Substitutions in a minibinder against an Actinomycetes RiboL-PSP-HEPN domain-containing protein

The binder covers a mostly helical surface on a RiboL-PSP-HEPN domain-containing protein from Actinomycetes. A long helix near the start of the target chain presents aromatic side chains flanked by charged ones, and a nearby loop and the beginning of another helix complete the site. All structures described here are computed rather than measured, as is every judgement that a substitution strengthens, weakens or preserves binding.

The target sequence, which may be one domain of the protein, is: MDPLRIADYRTRSRAFTVEAHAIFSIHEDARKSRVVEVHASFEALDELSLKQDDLFRQALRCAENGLYRAAHVMAWAAFMDYLEEMLASDGLVQVRALRPAWKGRNIEEMREYVTEHAFVETTQPLGLCTKNQMKALLGLLNKRNECAHPSDFYPGVNETLGYISEVIQRTKQLQAKSL

The starting minibinder, 77 residues long, is: GRYKELIRRLSESPDVSYSDLRRIIKFGLEDVEERLMDPSIDPQEYVRLAGKIFKRHPELEDLRRKFLNFVDNVLNE

Modelled complex:
């Protein structure tokens, strides 16, 4: 054991630690600033349920803390809940007319038999989305699925905030529509 | 080193926070210090897993390289 080598290491180790914490802080501040911009877009949404509002806030909190896959999952969950609420807004009358074979007395029961993909596919024939908008929603669902499954997919902060922003925008677009 | 099971678990996790990465650096520096006092300590597997975990955060690539180089330089002196 060399005491001079140990003492030198401890000095260098402390200096490295100071540098590392500064680098973490720079990126944390930049991430917080970008989250604030996305949060402003979120605040422009109106008429969200308490559940939908909480899910979007959880997505932003996850993104702020570097939990990027979880952020995707939470943002999509908020949108999907909004879409289900929209589809049920006339008592499921138009959905049942379009899909007479779908089971369930209410949207919660229907969800047990109908996939999210199938729900999204109804948006175009119901007049809620153009075909291109419906395909964009299916793309967002595919990305959520990549985040929810065991995989080597590691989205970064910019991709995650872009995803949340797009989900917010698609929710806002649906709010301009009704069944 | 003594944090081998923790780092292995984090290497398999889908999400790793900045708090986790701070702990990884701290524990890695402790393992290197122990190596300098006890040559039977081998931090190489820990350092390999730490490098893998850092890739969850591409924005921190510069820090990842600085950490790996710091450890490598110390161990090769």
């Amino acid at each position: 054991m060399d005491p001079l080598r140990i003492a030198d290491y401890r000095t260098r180790s402390r200096a490295f630690t100071v540098e590392a914490h500064a680098i973490f802080s720079i990126h944390e501040d930049a991430r917080k600033s970008r989250v604030v911009e996305v949060h402003a877009s979120f605040e422009a949404l109106d008429e969200l349920s308490l559940k939908q509002d909480d899910l979007f806030r959880q997505a932003l909190r996850c993104a702020e803390n570097g939990l990027y896959r979880a952020a995707h999952v939470m943002a999509w969950a908020a949108f999907m809940d909004y879409l289900e609420e929209m589809l049920a807004s006339d008592g499921l009358v138009q959905v049942r007319a379009l899909r007479p074979a779908w089971k369930g007395r209410n949207i919660e029961e229907m969800r047990e038999y109908v996939t999210e993909h199938a729900f999204v596919e109804t948006t175009q024939p119901l007049g809620l989305c153009t075909k291109n908008q419906m395909k964009a929603l299916l793309g967002l669902l595919n990305k959520r699925n990549e985040c929810a499954h065991p995989s080597d997919f590691y989205p970064g902060v910019n991709e995650t905030l872009g995803y949340i922003s797009e989900v917010i925008q698609r929710t806002k677009q649906l709010q301009a529509k009704s069944l | 080193g003594r944090y081998k099971e923790l780092i292995r678990r984090l290497s398999e996790s889908p999400d790793v926070s900045y708090s986790d990465l701070r702990r990884i650096i701290k524990f890695g520096l402790e393992d290197v210090e122990e190596r300098l006092m006890d040559p039977s300590i081998d931090p190489q597997e820990y350092v390999r897993l730490a490098g893998k975990i850092f890739k969850r955060h591409p924005e921190l690539e510069d820090l990842r390289r600085k950490f790996l180089n710091f450890v490598d330089n110390v161990l090769n002196e």

Binder helices 2 and 4 lie against target Tyr9, Phe16 and Phe24, while the binder loop containing Asp15 reaches the backbone around target Arg69. Each variant is made from, and compared with, the working design, meaning the best design so far.

Upon p.Arg22Lys + p.Leu36Ser, the complex is predicted to form about as readily, and the starting design stays in place. Lysine keeps the salt bridge to target Glu28 but lacks arginine's hydrogen bond to target His21. Serine gives up leucine's packing against target Ile6 and Tyr9 and only grazes target Met1. Both positions therefore appear to have some latitude.

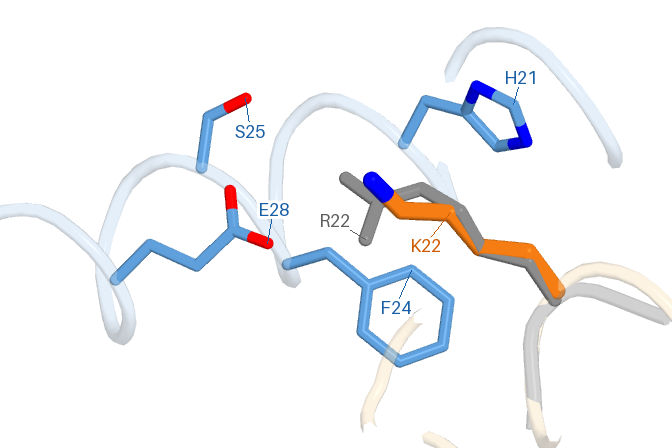
The p.Arg22Lys substitution, with the old side chain in gray, the new one in orange, and target His21, Phe24, Ser25 and Glu28 in blue. Only one of the repeated predictions is pictured each time, with dashes for its possible hydrogen bonds; the description keeps to bonds found in a majority of the models.

With p.Leu29Tyr + p.Glu33Lys, the binder is predicted to underperform the working design by a wide margin, and the pair is dropped. Binder Leu29 originally makes a backbone hydrogen bond to target Tyr9, and binder Glu33 forms a salt bridge with target Arg10. The variant cannot be placed reliably on the target. Crowding by tyrosine and repulsion between lysine and arginine are both plausible causes.

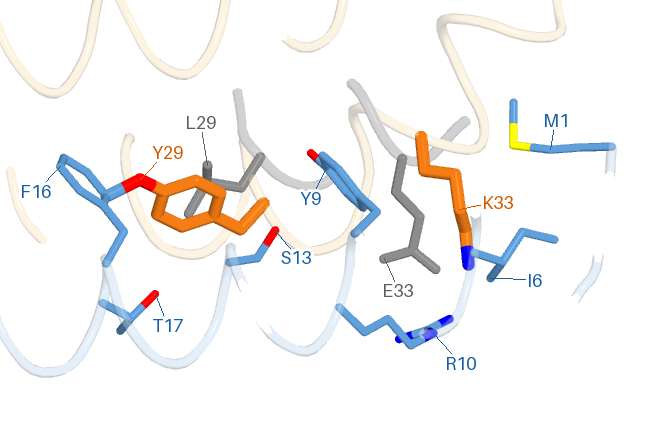
The p.Leu29Tyr + p.Glu33Lys substitutions, with target residues including Tyr9, Arg10, Ser13 and Phe16.

In the case of p.Arg22Lys + p.Val74Lys, predicted binding is essentially unaffected, so the working design stands. Binder Lys22 again pairs with target Glu28. Binder Lys74 still rests on target Tyr9, but loses the backbone hydrogen bond to target Arg5 and brings a positive charge close to target Arg12, whose salt bridge with binder Glu77 disappears. These changes look unfavorable, and the contacts do not explain why they cost so little.

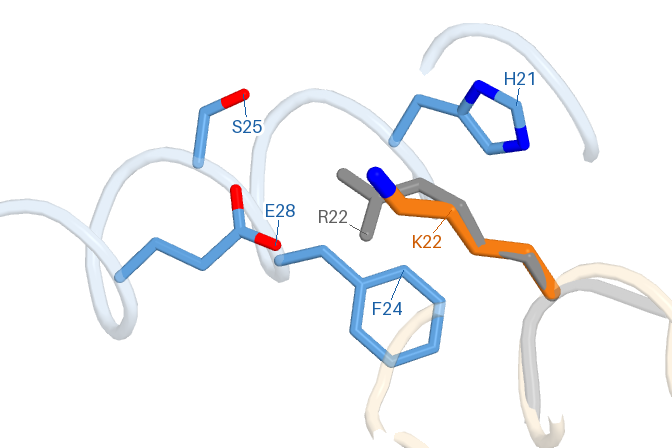
The p.Arg22Lys substitution beside target His21, Phe24, Ser25 and Glu28.

Against the working design, the p.Arg22His + p.Val32Asn variant loses on predicted affinity and is set aside. Histidine stays against target His21 and Phe24 but forms neither the hydrogen bond to the former nor the salt bridge with target Glu28. Asparagine exchanges valine's nonpolar contact with target Tyr9 for a hydrogen bond. Either the missing charge pair or the cost of removing water from a polar amide could account for the loss.

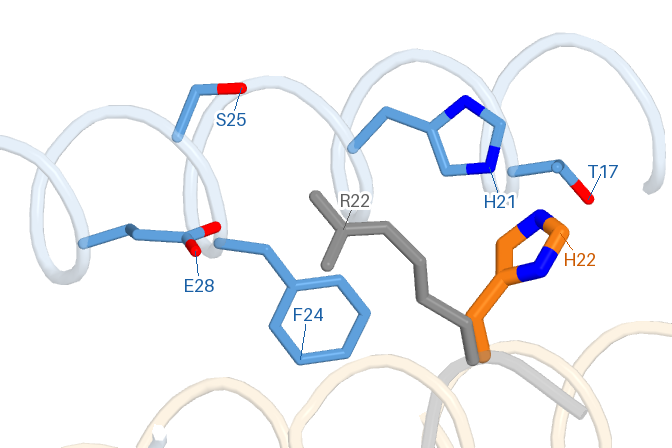
The p.Arg22His substitution with target Thr17, His21, Phe24, Ser25 and Glu28.

Upon p.Leu21Arg + p.Glu33Asp, the complex is expected to form far less readily, and neither substitution is kept. In the working design, binder Leu21 lies on target Phe24, and binder Glu33 contacts target Tyr9 and Arg10. No dependable arrangement emerges for the variant. Arginine may force a charge into a hydrophobic contact, while aspartate, a carbon shorter than glutamate, may reach target Arg10 poorly.

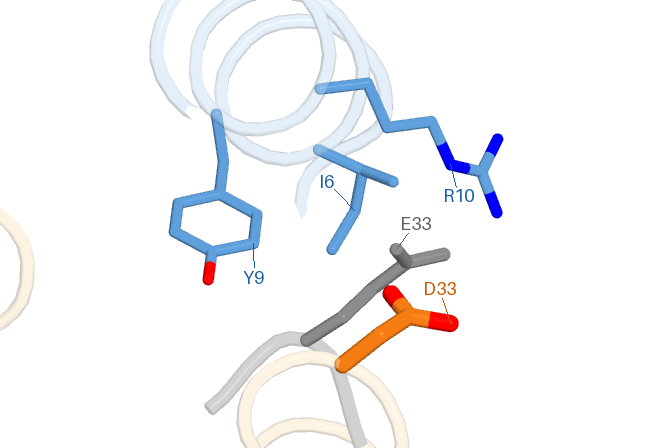
The p.Glu33Asp substitution, overlaid on the working design's pose, with target Ile6, Tyr9 and Arg10.

With p.Leu60Tyr + p.Val74Glu, the binder is predicted to outperform the working design, and both substitutions are carried forward. Tyrosine retains leucine's contacts with target Phe24 and His27 and extends to target Ile23. Glutamate preserves the interactions with target Arg5 and Tyr9 and adds a salt bridge with target Arg12. Binder Tyr18 also moves from the long target helix toward target Glu64 and Asn65, gaining a hydrogen bond between its backbone and that of the latter. Broader packing, charge pairing and this rearrangement may all contribute.

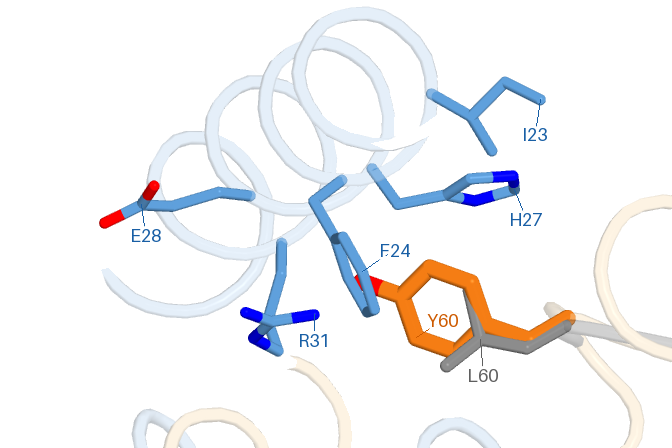
The p.Leu60Tyr substitution with target Ile23, Phe24, His27, Glu28 and Arg31.

In the case of p.Leu21Ile + p.Glu33Asn, computed binding suffers severely, and the variant is discarded. Isoleucine still touches target Phe24, whereas asparagine reduces the salt bridge with target Arg10 to a hydrogen bond. Farther away, binder Pro14 leaves target Arg69, and binder Asp15 loses hydrogen bonds to the backbone of target Tyr68 and Arg69. Each replacement of binder Glu33 has accompanied a large predicted loss, which suggests that its charge and reach matter, although it has never changed alone.

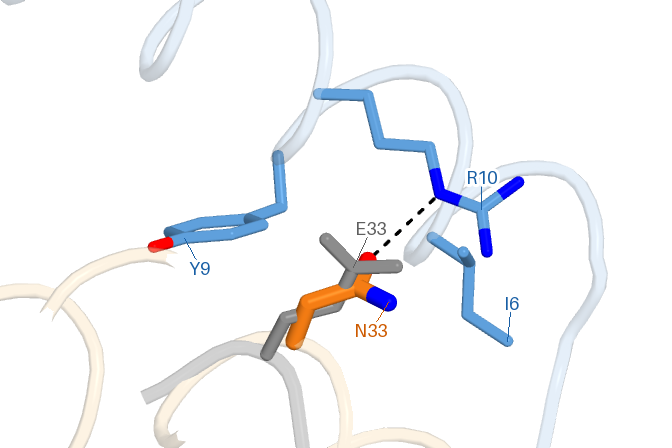
The p.Glu33Asn substitution beside target Ile6, Tyr9 and Arg10.

Against the working design, the p.Arg22Tyr + p.Tyr60Val variant loses on modelled affinity and is not retained. Binder Tyr22 spreads over target Thr17, His21 and Phe24 but cannot form the salt bridge with target Glu28. The smaller Val60 of the binder no longer reaches target Ile23. Binder Pro14 and Asp15 again lose contacts around target Arg69, so the penalty may arise in several places.

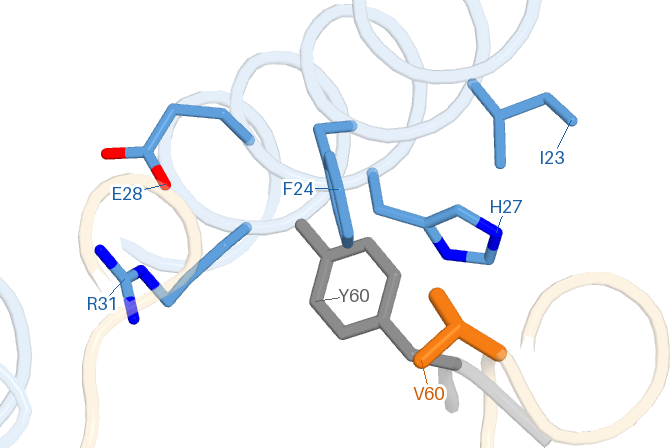
The p.Tyr60Val substitution with target Ile23, Phe24, His27, Glu28 and Arg31.

Upon p.Val16Ile + p.His57Phe, the complex is predicted to form less readily, leaving the working design unchanged. Isoleucine, like valine, only brushes the target loop around Gly66 and Leu67. Phenylalanine keeps histidine's contact with target Tyr68 but loses the one with target Gly66. The smaller, more polar histidine ring may fit better beside this loop, though the paired substitution leaves that uncertain.

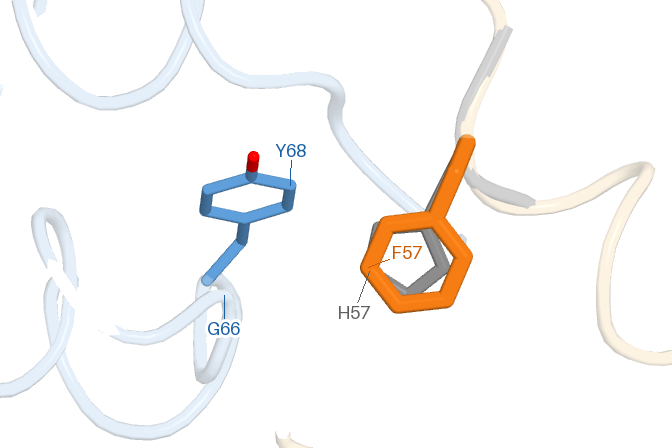
The p.His57Phe substitution beside target Gly66 and Tyr68.

With p.Ser17Met + p.Arg22Phe, the binder is computed to underperform the working design greatly, and the pair is dropped. Serine had only skimmed target Asn65 and Leu67, and arginine had paired with target Glu28. The binder now shifts on the target, with methionine against target Arg61 and phenylalanine among target Thr17, Ala20, His21, Phe24 and Val36. Binder Asp20 gains a salt bridge with target Arg57, but binder Pro14 and Asp15 lose contacts. The new hydrophobic side chains may favor a placement that sacrifices more than it adds.

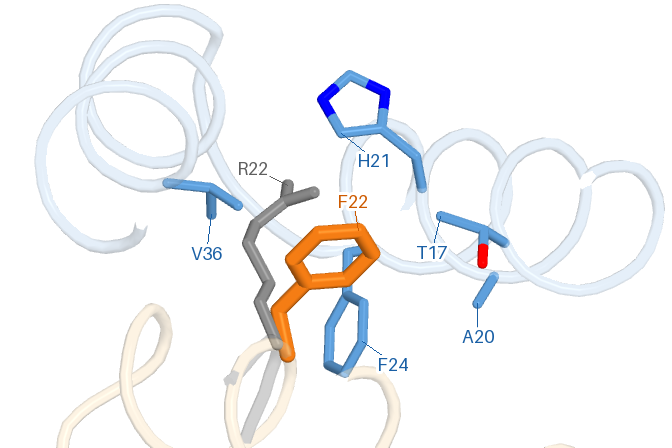
The p.Arg22Phe substitution, with the earlier binder overlaid on the new pose, among target Thr17, Ala20, His21, Phe24 and Val36.

For p.Arg22Lys + p.Leu36Val, predicted binding is about the same, and the working design stands. Valine maintains leucine's packing against target Ile6 and Tyr9 and also meets target Arg5. Lysine remains on target Phe24, this time without the salt bridge to target Glu28. That bridge may therefore be dispensable, and its loss alone is a doubtful explanation for the results with ring side chains at binder position 22.

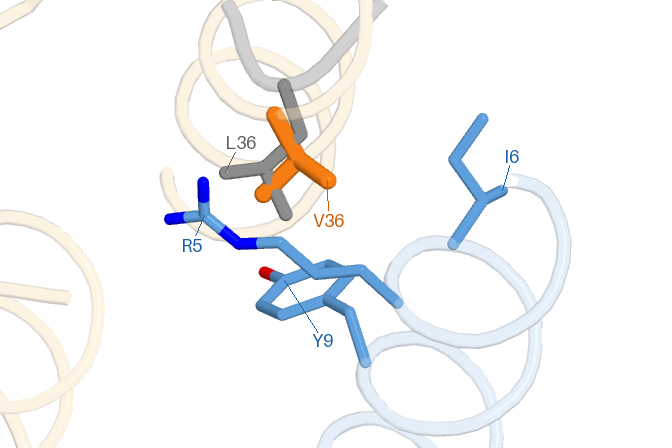
The p.Leu36Val substitution with target Arg5, Ile6 and Tyr9.

Against the working design, the p.Val16Ile + p.Tyr18Phe variant wins on predicted affinity and takes its place. Binder Ile16 remains at the fringe of the interface. Phenylalanine keeps tyrosine's packing against target Arg31, Asn65 and Gly66 and its backbone hydrogen bond to target Asn65. It loses contact with target Glu64, and neither it nor binder Glu59 now hydrogen bonds to target Tyr68. The contacts offer no clear reason for the gain, although removing a partly buried hydroxyl could lower the cost of shedding water.

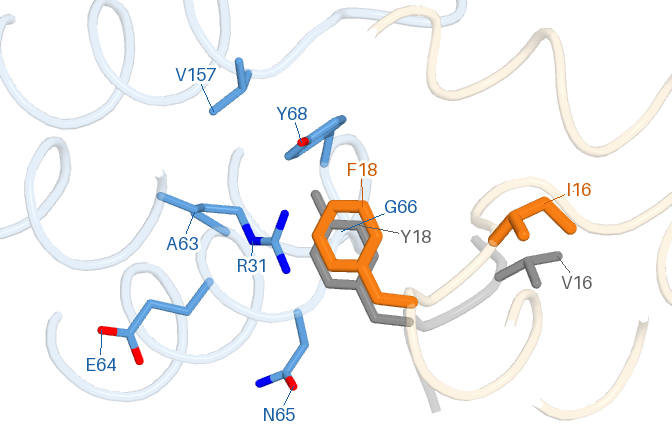
The p.Val16Ile + p.Tyr18Phe substitutions, with target residues including Arg31, Glu64, Asn65, Gly66 and Tyr68.

Upon p.Ser17Thr + p.Asp31Glu, the complex is expected to form much less readily, and the variant is set aside. Threonine rests on target Leu67 as serine does in the working design, and neither acid at binder position 31 contacts the target consistently. Binder Glu59 regains its hydrogen bond to target Tyr68, but binder Pro14 and Asp15 lose contacts around target Arg69. Threonine branches close to the backbone and may distort the loop that carries them.

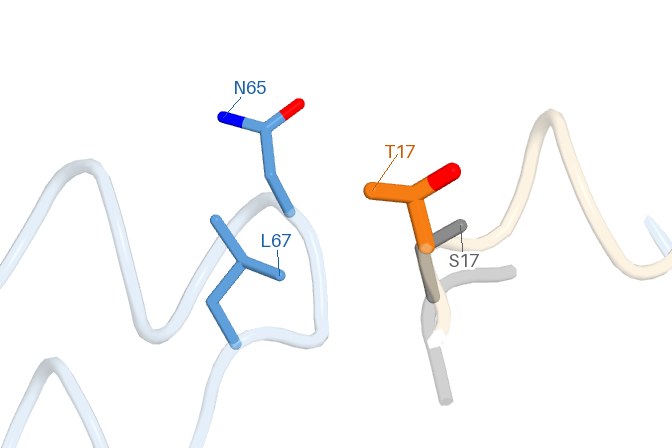
The p.Ser17Thr substitution beside target Asn65 and Leu67.

With p.Pro14Met + p.Phe67Val, the binder is predicted to fall far short of the working design, and neither substitution is kept. Beforehand, the proline sits against target Arg69 and the phenylalanine against target Phe16. The variant's position on the target is too uncertain to assign new contacts. Removing proline may loosen the loop, and shrinking the aromatic side chain may leave a hole in the hydrophobic center of the interface.

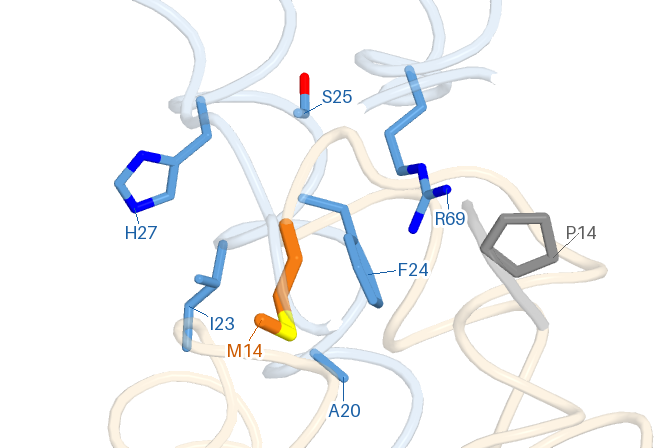
The p.Pro14Met substitution, overlaid on the working design's pose, with target residues including Ile23, Phe24, His27 and Arg69.

In the case of p.Asp31Glu + p.Tyr46Asp, predicted binding improves, and the variant becomes the working design. Neither position makes lasting contact with the target before or after, so the contacts do not explain the result. An effect on the binder's fold or overall charge is possible. The tolerance of binder Glu31 here also points to threonine as the likelier liability in p.Ser17Thr + p.Asp31Glu.

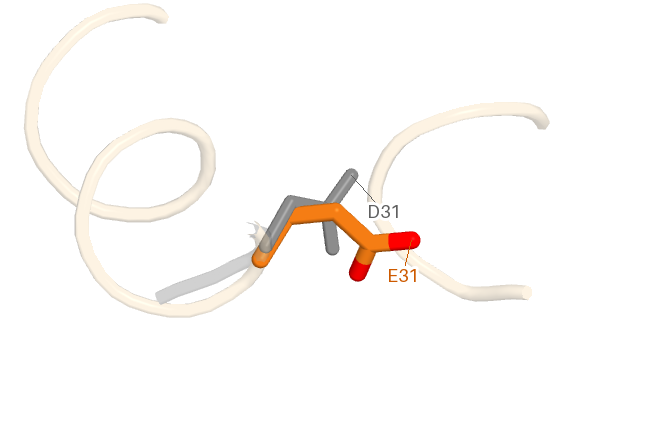
The p.Asp31Glu substitution, with no target residue near enough to be drawn.

This last variant is the best design overall, with a confidently modelled interface and far better predicted binding than the starting design. It carries p.Val16Ile + p.Tyr18Phe + p.Asp31Glu + p.Tyr46Asp + p.Leu60Tyr + p.Val74Glu.

Its sequence is: GRYKELIRRLSESPDISFSDLRRIIKFGLEEVEERLMDPSIDPQEDVRLAGKIFKRHPEYEDLRRKFLNFVDNELNE

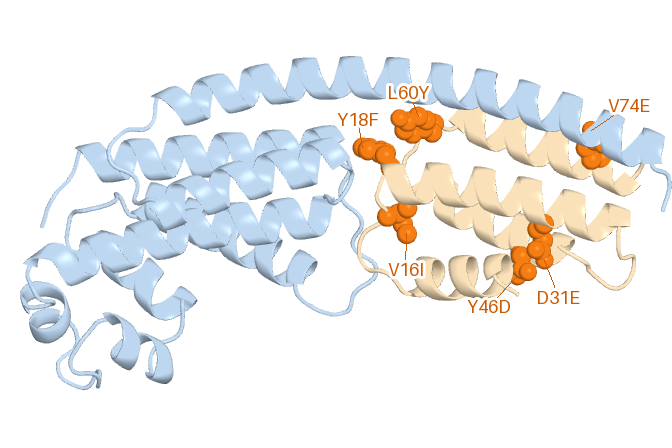
The final complex, with the target in pale blue, the binder in pale orange, and side chains that differ from the starting design as orange spheres.

The predictions favor a hydrophobic binder face along the target's aromatic helix. Binder Leu21, Ile25, Tyr60 and Leu63 cover target Phe24, binder Leu29, Phe67 and Phe70 meet target Phe16, and binder Val32 and Leu36 lie on target Tyr9. Complementary charges border this face, with binder Glu33 and Glu74 pairing with target Arg10 and Arg12, and binder Lys66 and Arg22 with target Glu19 and Glu28. At one end, binder Pro14, Asp15, Ser17, Phe18 and His57 hold the target segment from Glu64 to Ala70, where the aspartate's hydrogen bonds to the backbone are repeatedly disrupted in variants predicted to bind less well.

Because substitutions come in pairs, preferences at single positions remain inferences. On the binder, the predictions favor glutamate at 33 and 74, tyrosine at 60, phenylalanine at 18, serine at 17, histidine at 57, and arginine or lysine at 22, while 36 accepts smaller side chains. They favor avoiding rings at 22, charged or polar replacements at 21, 29 and 32, a small side chain at 67, and changes that unsettle the loop around Pro14 and Asp15.